# A helical minibinder against a Flavobacteriaceae HMA domain

The site on this HMA domain-containing protein from Flavobacteriaceae posed a problem of mixed chemistry. Glutamates and lysines lay among tyrosine rings, small hydrophobic groups and glycine-containing loops, so a partner had to accommodate both signs of charge while covering the nonpolar surface between them.

Target sequence: MVKMADISIEGMACQEGCADAIQANLTKIKGVNAAEVKYESGKAKIEFNPSLVSSEEIQKTITDTKVKDYIYTIKDVTITSKK

Starting binder sequence: SEEEEYRRRLQSIARQILAAKDALQTGMMTSKKSMRQTIRRLNLLLRELNNSPRDSARARMLKRMIRIVIRMIRRRIAQ

Modelled complex:
């Protein structure tokens, strides 16, 4: 069963430097089928297989992403079933 | 508490302003489209501060900082 995570992120400075870096790290996770991070909305939308990866691991990947000394924090997380 | 939440929000806004300034000055914003996106985000923060019922010296300082950074970005768009 596939789930969708809609995550609000604070601390991104622009699309190219922050949002794209977070998106790249998310797409590398085994079990993440797709990830989109948009600076303008401050949101990430992630399609994932919960048998392979947890929402907590996804959140940690976001906050652990290293771009200079920027700090990324999770504001809100909503998980829904895609089916 | 409401006072603690307000202080945390101002701190978050300050970090966002400084991150935008840093991204501009270090060349991380590479396109005019991304510069305009950043201006829109900064304007949303400015609107939030303007619409807040609380009026503090720190909030006024943050409003000034936002306007300065927006002006810096606009100058970069104009080359």

The 79-residue binder met the site with two helices and the loop joining them. Each candidate was made from the baseline, the best design up to that point, and compared with it. All structures and outcomes here were computed from a structural model: plausible, but unverified by measurement.

## The near end of helix 2

The first candidate carried S34->E in binder helix 2, where the serine had hydrogen-bonded to target E16. Introduced into the baseline, the replacement produced a predicted gain in binding, and it was kept. The glutamate bonded to the backbone of target Q15. Binder T38 and R41 gained hydrogen bonds to target Y39, while binder M28 and M29 lost some packing. The longer side chain may have reseated helix 2, offsetting the cost of an acid near target E16.

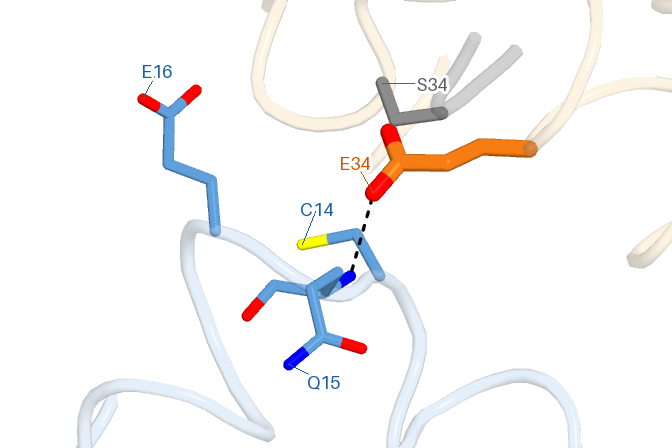
S34->E beside target C14, Q15 and E16, with the old side chain gray, the new one orange and target residues blue. Throughout, dashed lines are the polar contacts of just the one model drawn; the text counts only contacts that most of the models share.

## The polar face of helix 1

S12->Y replaced a small helix 1 residue that had hydrogen-bonded to target E10. Predicted binding deteriorated sharply against the baseline. The model could not place this candidate reliably, perhaps because the ring was too bulky for the serine's space beside the target strand.

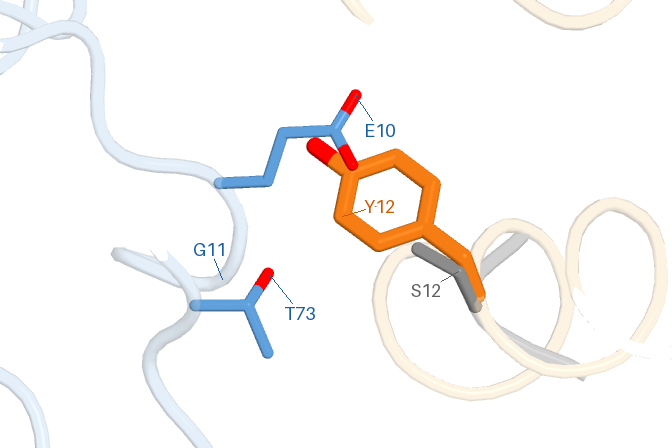
S12->Y laid onto the earlier pose, with target E10, G11 and T73.

R9->Q changed the binder arginine one turn earlier, which had formed a salt bridge with target E10 while lying near the positive K75. Modelled affinity afterwards stood far below the baseline's, and no dependable pose emerged. The salt bridge was probably worth more than any relief from repulsion by the lysine.

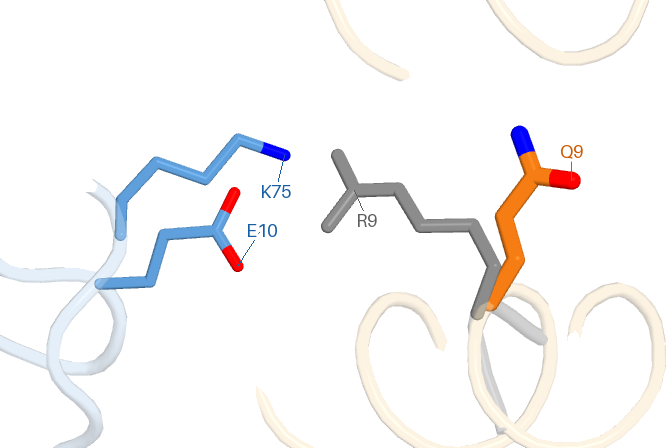
R9->Q laid onto the earlier pose, with target E10 and K75.

D22->E lengthened a helix 1 aspartate that had paired with target K68 and both hydrogen-bonded to and packed against Y70. The replacement produced a large predicted loss in binding and left the docking uncertain. Since the charge was unchanged, the extra methylene may have put the carboxylate out of register with its two partners.

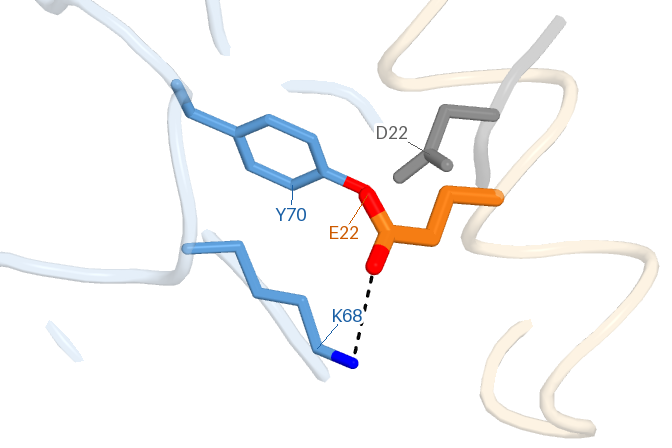
D22->E with target K68 and Y70.

## The tyrosine patches and the connecting loop

R41->A truncated a binder arginine in helix 2 that had hydrogen-bonded to the backbone of target Y39 and E40. Computed binding fell far behind the baseline, with no settled binding mode. A methyl group has neither the reach nor the donors for those bonds, a likely cause.

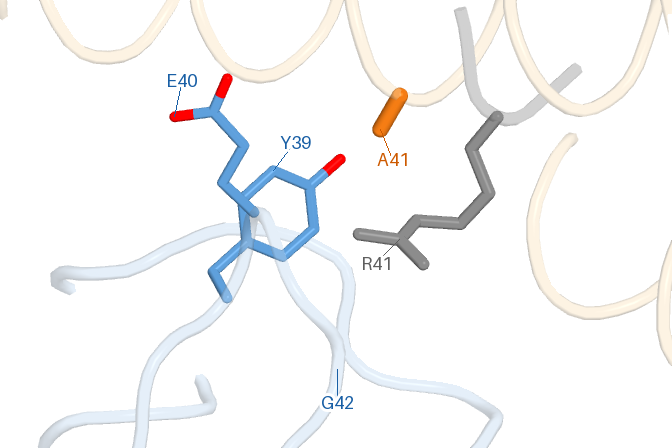
R41->A with target Y39, E40 and G42.

M28->L + R41->V altered the same arginine along with the binder's loop methionine, which had rested on target C14, G17 and Y70. Predicted affinity stood below that of the baseline, and the pose was unreliable. Valine could not donate side-chain hydrogen bonds, and leucine was more branched than methionine, but their effects could not be separated.

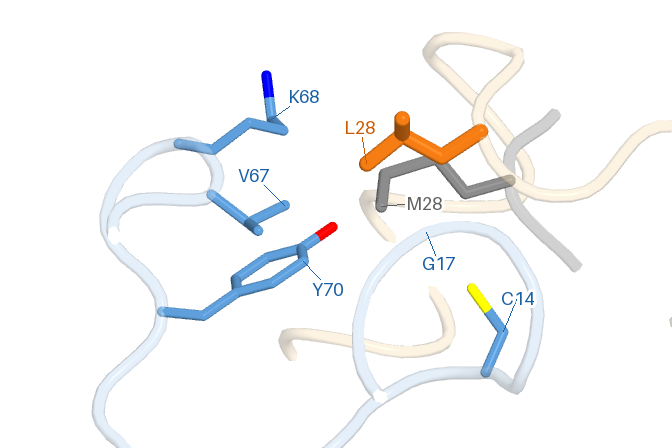
M28->L with target C14, G17, V67, K68 and Y70.

D22->Q put a neutral amide in place of the binder aspartate that held target K68 and Y70. It produced a steep drop in expected binding, without a trustworthy pose. Glutamine was both longer and unable to form the salt bridge, and either could have mattered.

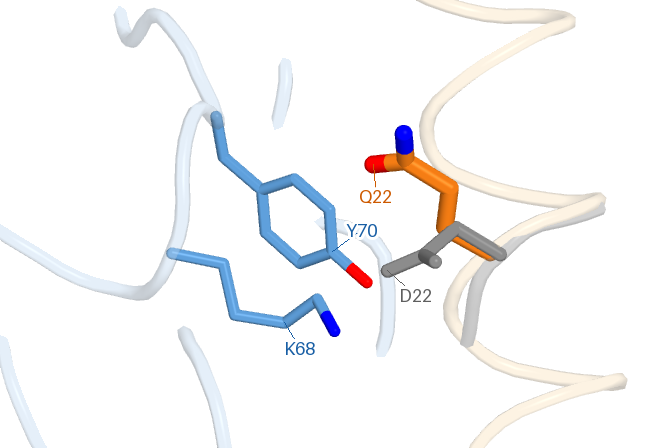
D22->Q laid onto the earlier pose, with target K68 and Y70.

R15->L + R41->F exchanged two binder arginines for hydrophobic residues. R15 in helix 1 had packed against target I71, and R41 had bonded to the backbone of target Y39 and E40. Predicted binding deteriorated badly, and the complex was poorly defined. Losing R41's donors was a plausible contributor, though R15->L was never tested alone.

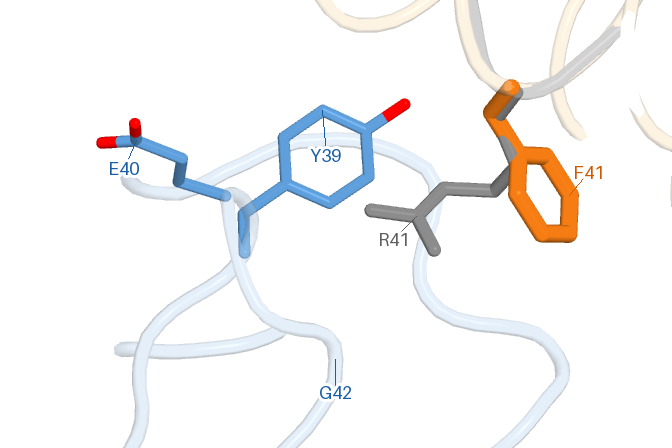
R41->F laid onto the earlier pose, with target Y39, E40 and G42.

T38->A + L44->M changed two positions in binder helix 2. T38 had hydrogen-bonded to target Y39, whereas L44 had made no lasting contact. Modelled affinity stood above the baseline's, and both replacements were carried forward. A38 only grazed Y39 and M44 stayed clear of the target, so the contacts did not explain the gain. Alanine and methionine both suit helices, but neither could be credited individually.

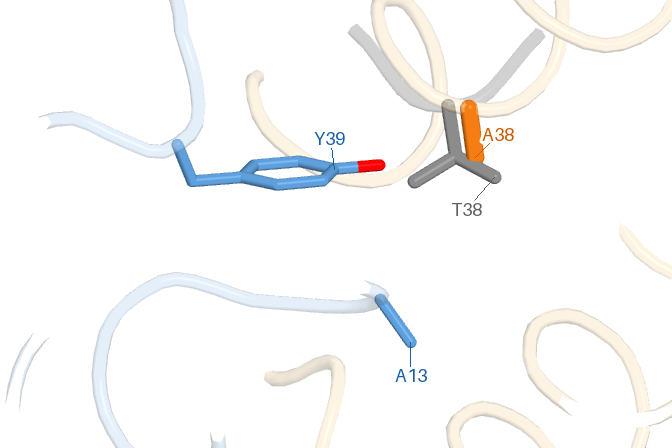
T38->A with target A13 and Y39.

R41->Y placed an aromatic ring where the binder arginine had packed on target Y39 and bonded to the Y39 and E40 backbone. Introduced into the new baseline, it produced a predicted loss in binding. The tyrosine merely brushed target E10 and Y39. As with the other replacements here, the likely deficit was a long, flexible donor able to reach backbone carbonyls.

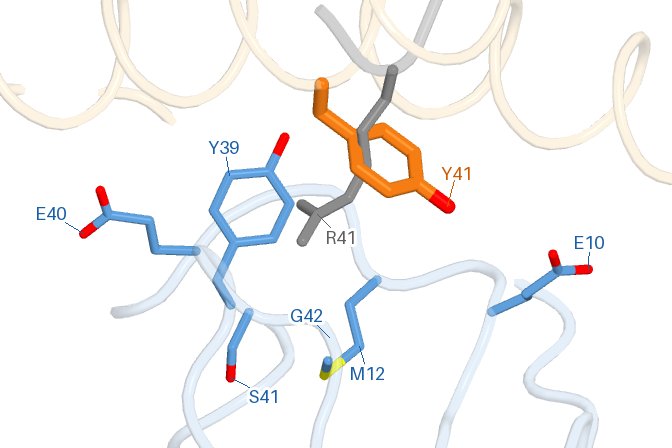
R41->Y with target E10, M12 and the Y39 to G42 segment.

## Helix 1 opposite the glycine turn

Q16->K added positive charge in binder helix 1, where the glutamine had hydrogen-bonded to and lain against target E10. Computed binding deteriorated greatly, and the model found no convincing placement. The nearby acid was evidently not enough to favor lysine, which may have been repelled by binder R9 and R15.

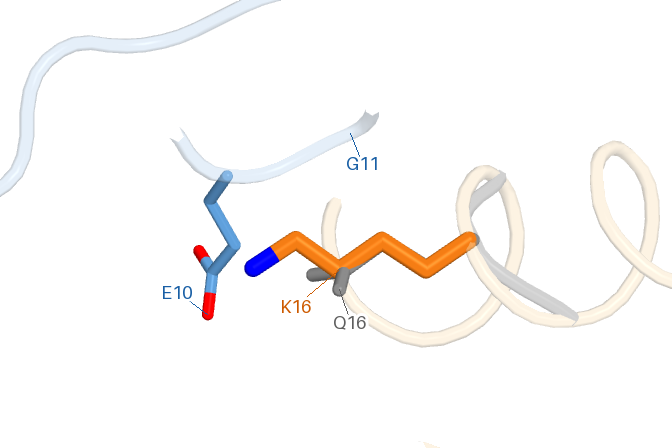
Q16->K laid onto the earlier pose, with target E10 and G11.

Q16->E gave the same binder glutamine, still engaged with target E10, a negative charge instead. Predicted affinity stood far above the baseline's, and this candidate became the baseline. The glutamate hydrogen-bonded to the backbone of target G11 and packed against it. Binder R9, S12 and A38 gained packing on target K75, E10 and Y39 respectively, although binder R41 lost its bond to the Y39 backbone. A carboxylate is a strong acceptor for a backbone NH, which lysine cannot be, and glycine probably left that backbone accessible.

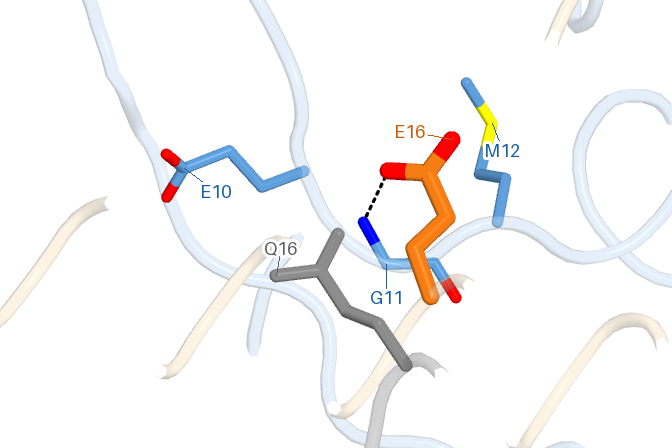
Q16->E with target E10, G11 and M12.

## Close packing across the helices and loop

A38->L enlarged the helix 2 alanine that now rested against target Y39. The replacement produced a large loss in predicted binding, and the binder had no assured position. Threonine had fitted here earlier, so leucine probably exceeded the room available beside the ring.

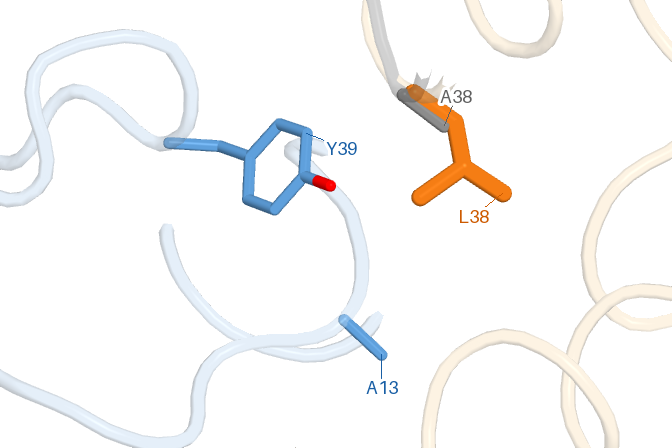
A38->L with target A13 and Y39.

E16->F + M28->I removed the binder glutamate bonded to target G11 and the methionine that now touched target C14, G17, V67, K68 and Y70. Modelled binding deteriorated severely, with no credible pose. Phenylalanine could not keep the backbone bond, and isoleucine had less reach than methionine. Either change, or both, may have been responsible.

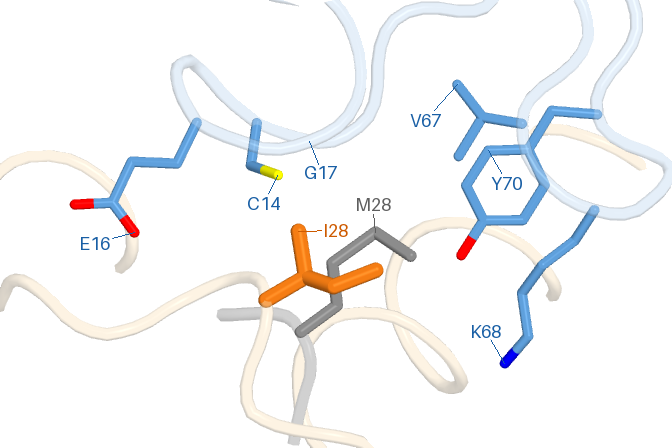
M28->I with target C14, E16, G17, V67, K68 and Y70.

D22->A cut the binder aspartate facing target K68 and Y70 back to a methyl group. Expected affinity stood far below the baseline's, and the docking was again uncertain. Taken with the longer replacements, this suggested that the position needed both charge and the proper length.

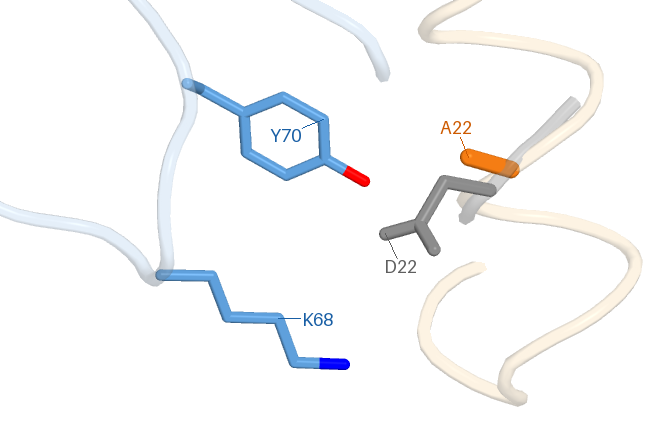
D22->A with target K68 and Y70.

## Along helix 1 and into the loop

S12->N + E16->H changed the binder residues that had bonded to target E10 and G11, respectively. Together they produced a large predicted loss in binding. N12 made only glancing contact with target I71 and T73, while H16 packed on E10 and G11 and bonded to T73. Binder K33 gained a salt bridge to target E40 and binder E34 a bond to the Q15 backbone, but binder R9 and M28 lost packing. The new contacts apparently could not make up for the original pair of hydrogen bonds.

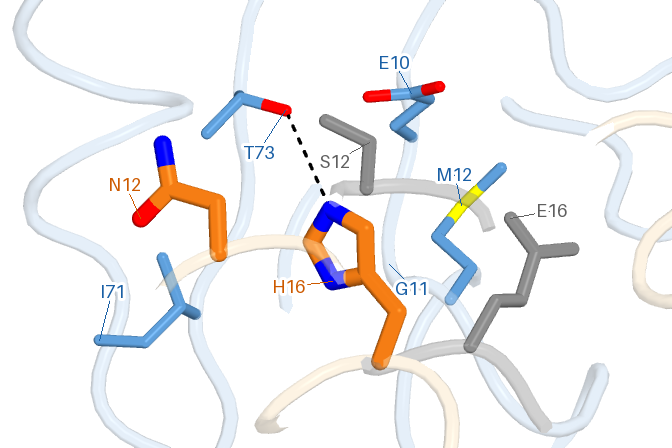
S12->N + E16->H with target E10, G11, M12, I71 and T73.

A20->M + R40->Y enlarged a helix 1 alanine that had scarcely reached target A13 and replaced a helix 2 arginine that had formed a salt bridge with target E40. Computed binding dropped far below the baseline. M20 packed on A13 and binder A19 gained a backbone bond to target Y70, but Y40 held no consistent contact, and binder R9, S12 and A38 lost packing. The missing salt bridge, the added bulk, or both could have been the cause.

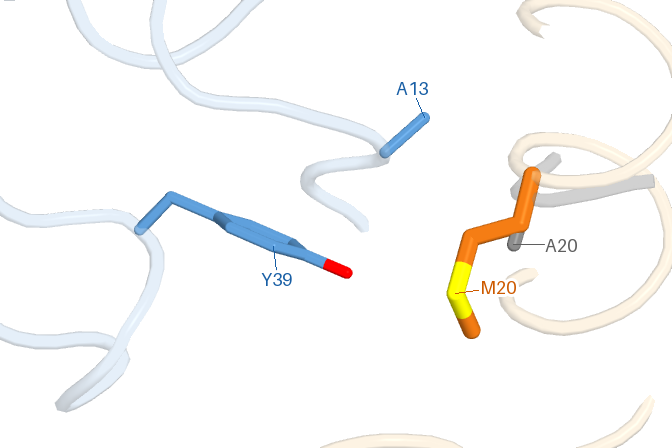
A20->M with target A13 and Y39.

D22->Q was tried again on the present baseline, where the binder aspartate still engaged target K68 and Y70. Predicted affinity stood far below that of the baseline. The glutamine hardly touched Y70 and made no bridge to K68. Binder R15 also lost target I71, and binder E16 lost its bond to G11, suggesting that the aspartate helped position the whole helix.

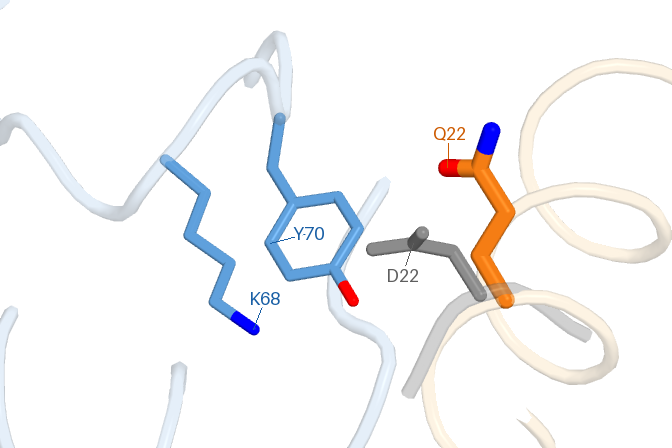
D22->Q with target K68 and Y70.

M28->R put a charge into the binder loop, where methionine had covered target C14, G17, V67, K68 and Y70. It produced a large loss in modelled binding. The binder adopted a different pose, with the arginine making no stable target contact. A largely nonpolar patch bordered by lysine was probably a poor environment for another positive group.

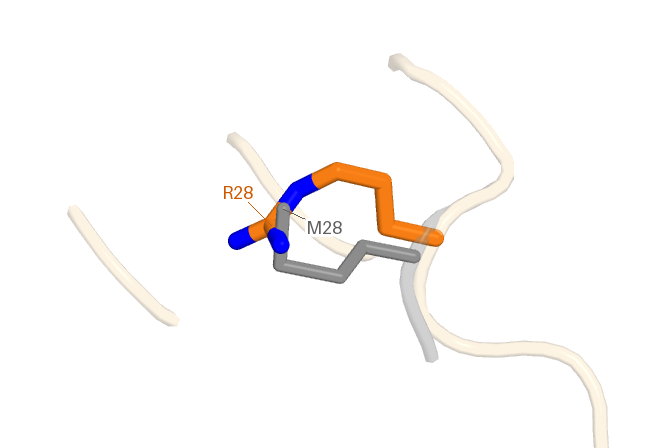
M28->R, with the old binder laid onto the new pose.

## The interface as a whole

The best design carried Q16->E + S34->E + T38->A + L44->M. Its predicted binding was far better than the starting design's, and its interface was modelled with confidence.

Final binder sequence: SEEEEYRRRLQSIAREILAAKDALQTGMMTSKKEMRQAIRRLNMLLRELNNSPRDSARARMLKRMIRIVIRMIRRRIAQ

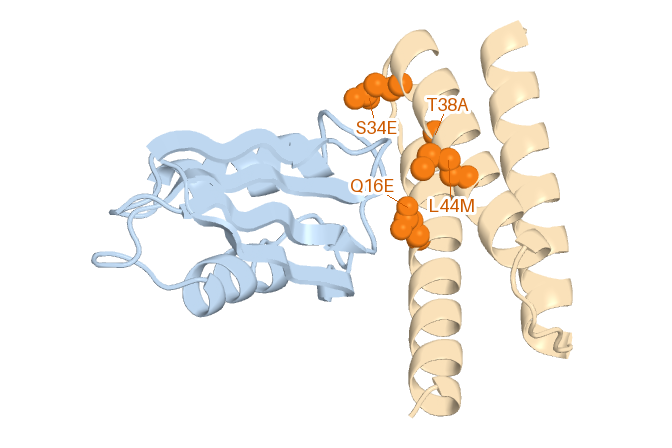
The final complex, with the target pale blue, the binder pale orange and side chains that differ from the start as orange spheres.

On binder helix 1, the predictions favored an arginine at 9 and a small hydroxyl at 12 for target E10, a glutamate at 16 for the G11 backbone, and specifically an aspartate at 22 for K68 and Y70. In the binder loop, they favored a flexible, nonpolar methionine at 28, spanning the patch from target C14 to Y70.

On helix 2, they favored a glutamate at 34, which in the final model bonded to the backbone of target E16 despite the like charge, and a small residue at 38 against target Y39. An arginine at 41 supplied bonds to the backbone of target E40 and S41. The arginine at 40 paired with target E40, though its value was not tested alone.

The predictions argued against bulk at binder positions 12 and 38, positive charge at 16 or 28, lengthening or neutralizing the acid at 22, and trading the arginine at 41 for a hydrophobic residue. Overall, they favored side chains of closely matched length whose polar ends could reach the target's backbone as well as its charges.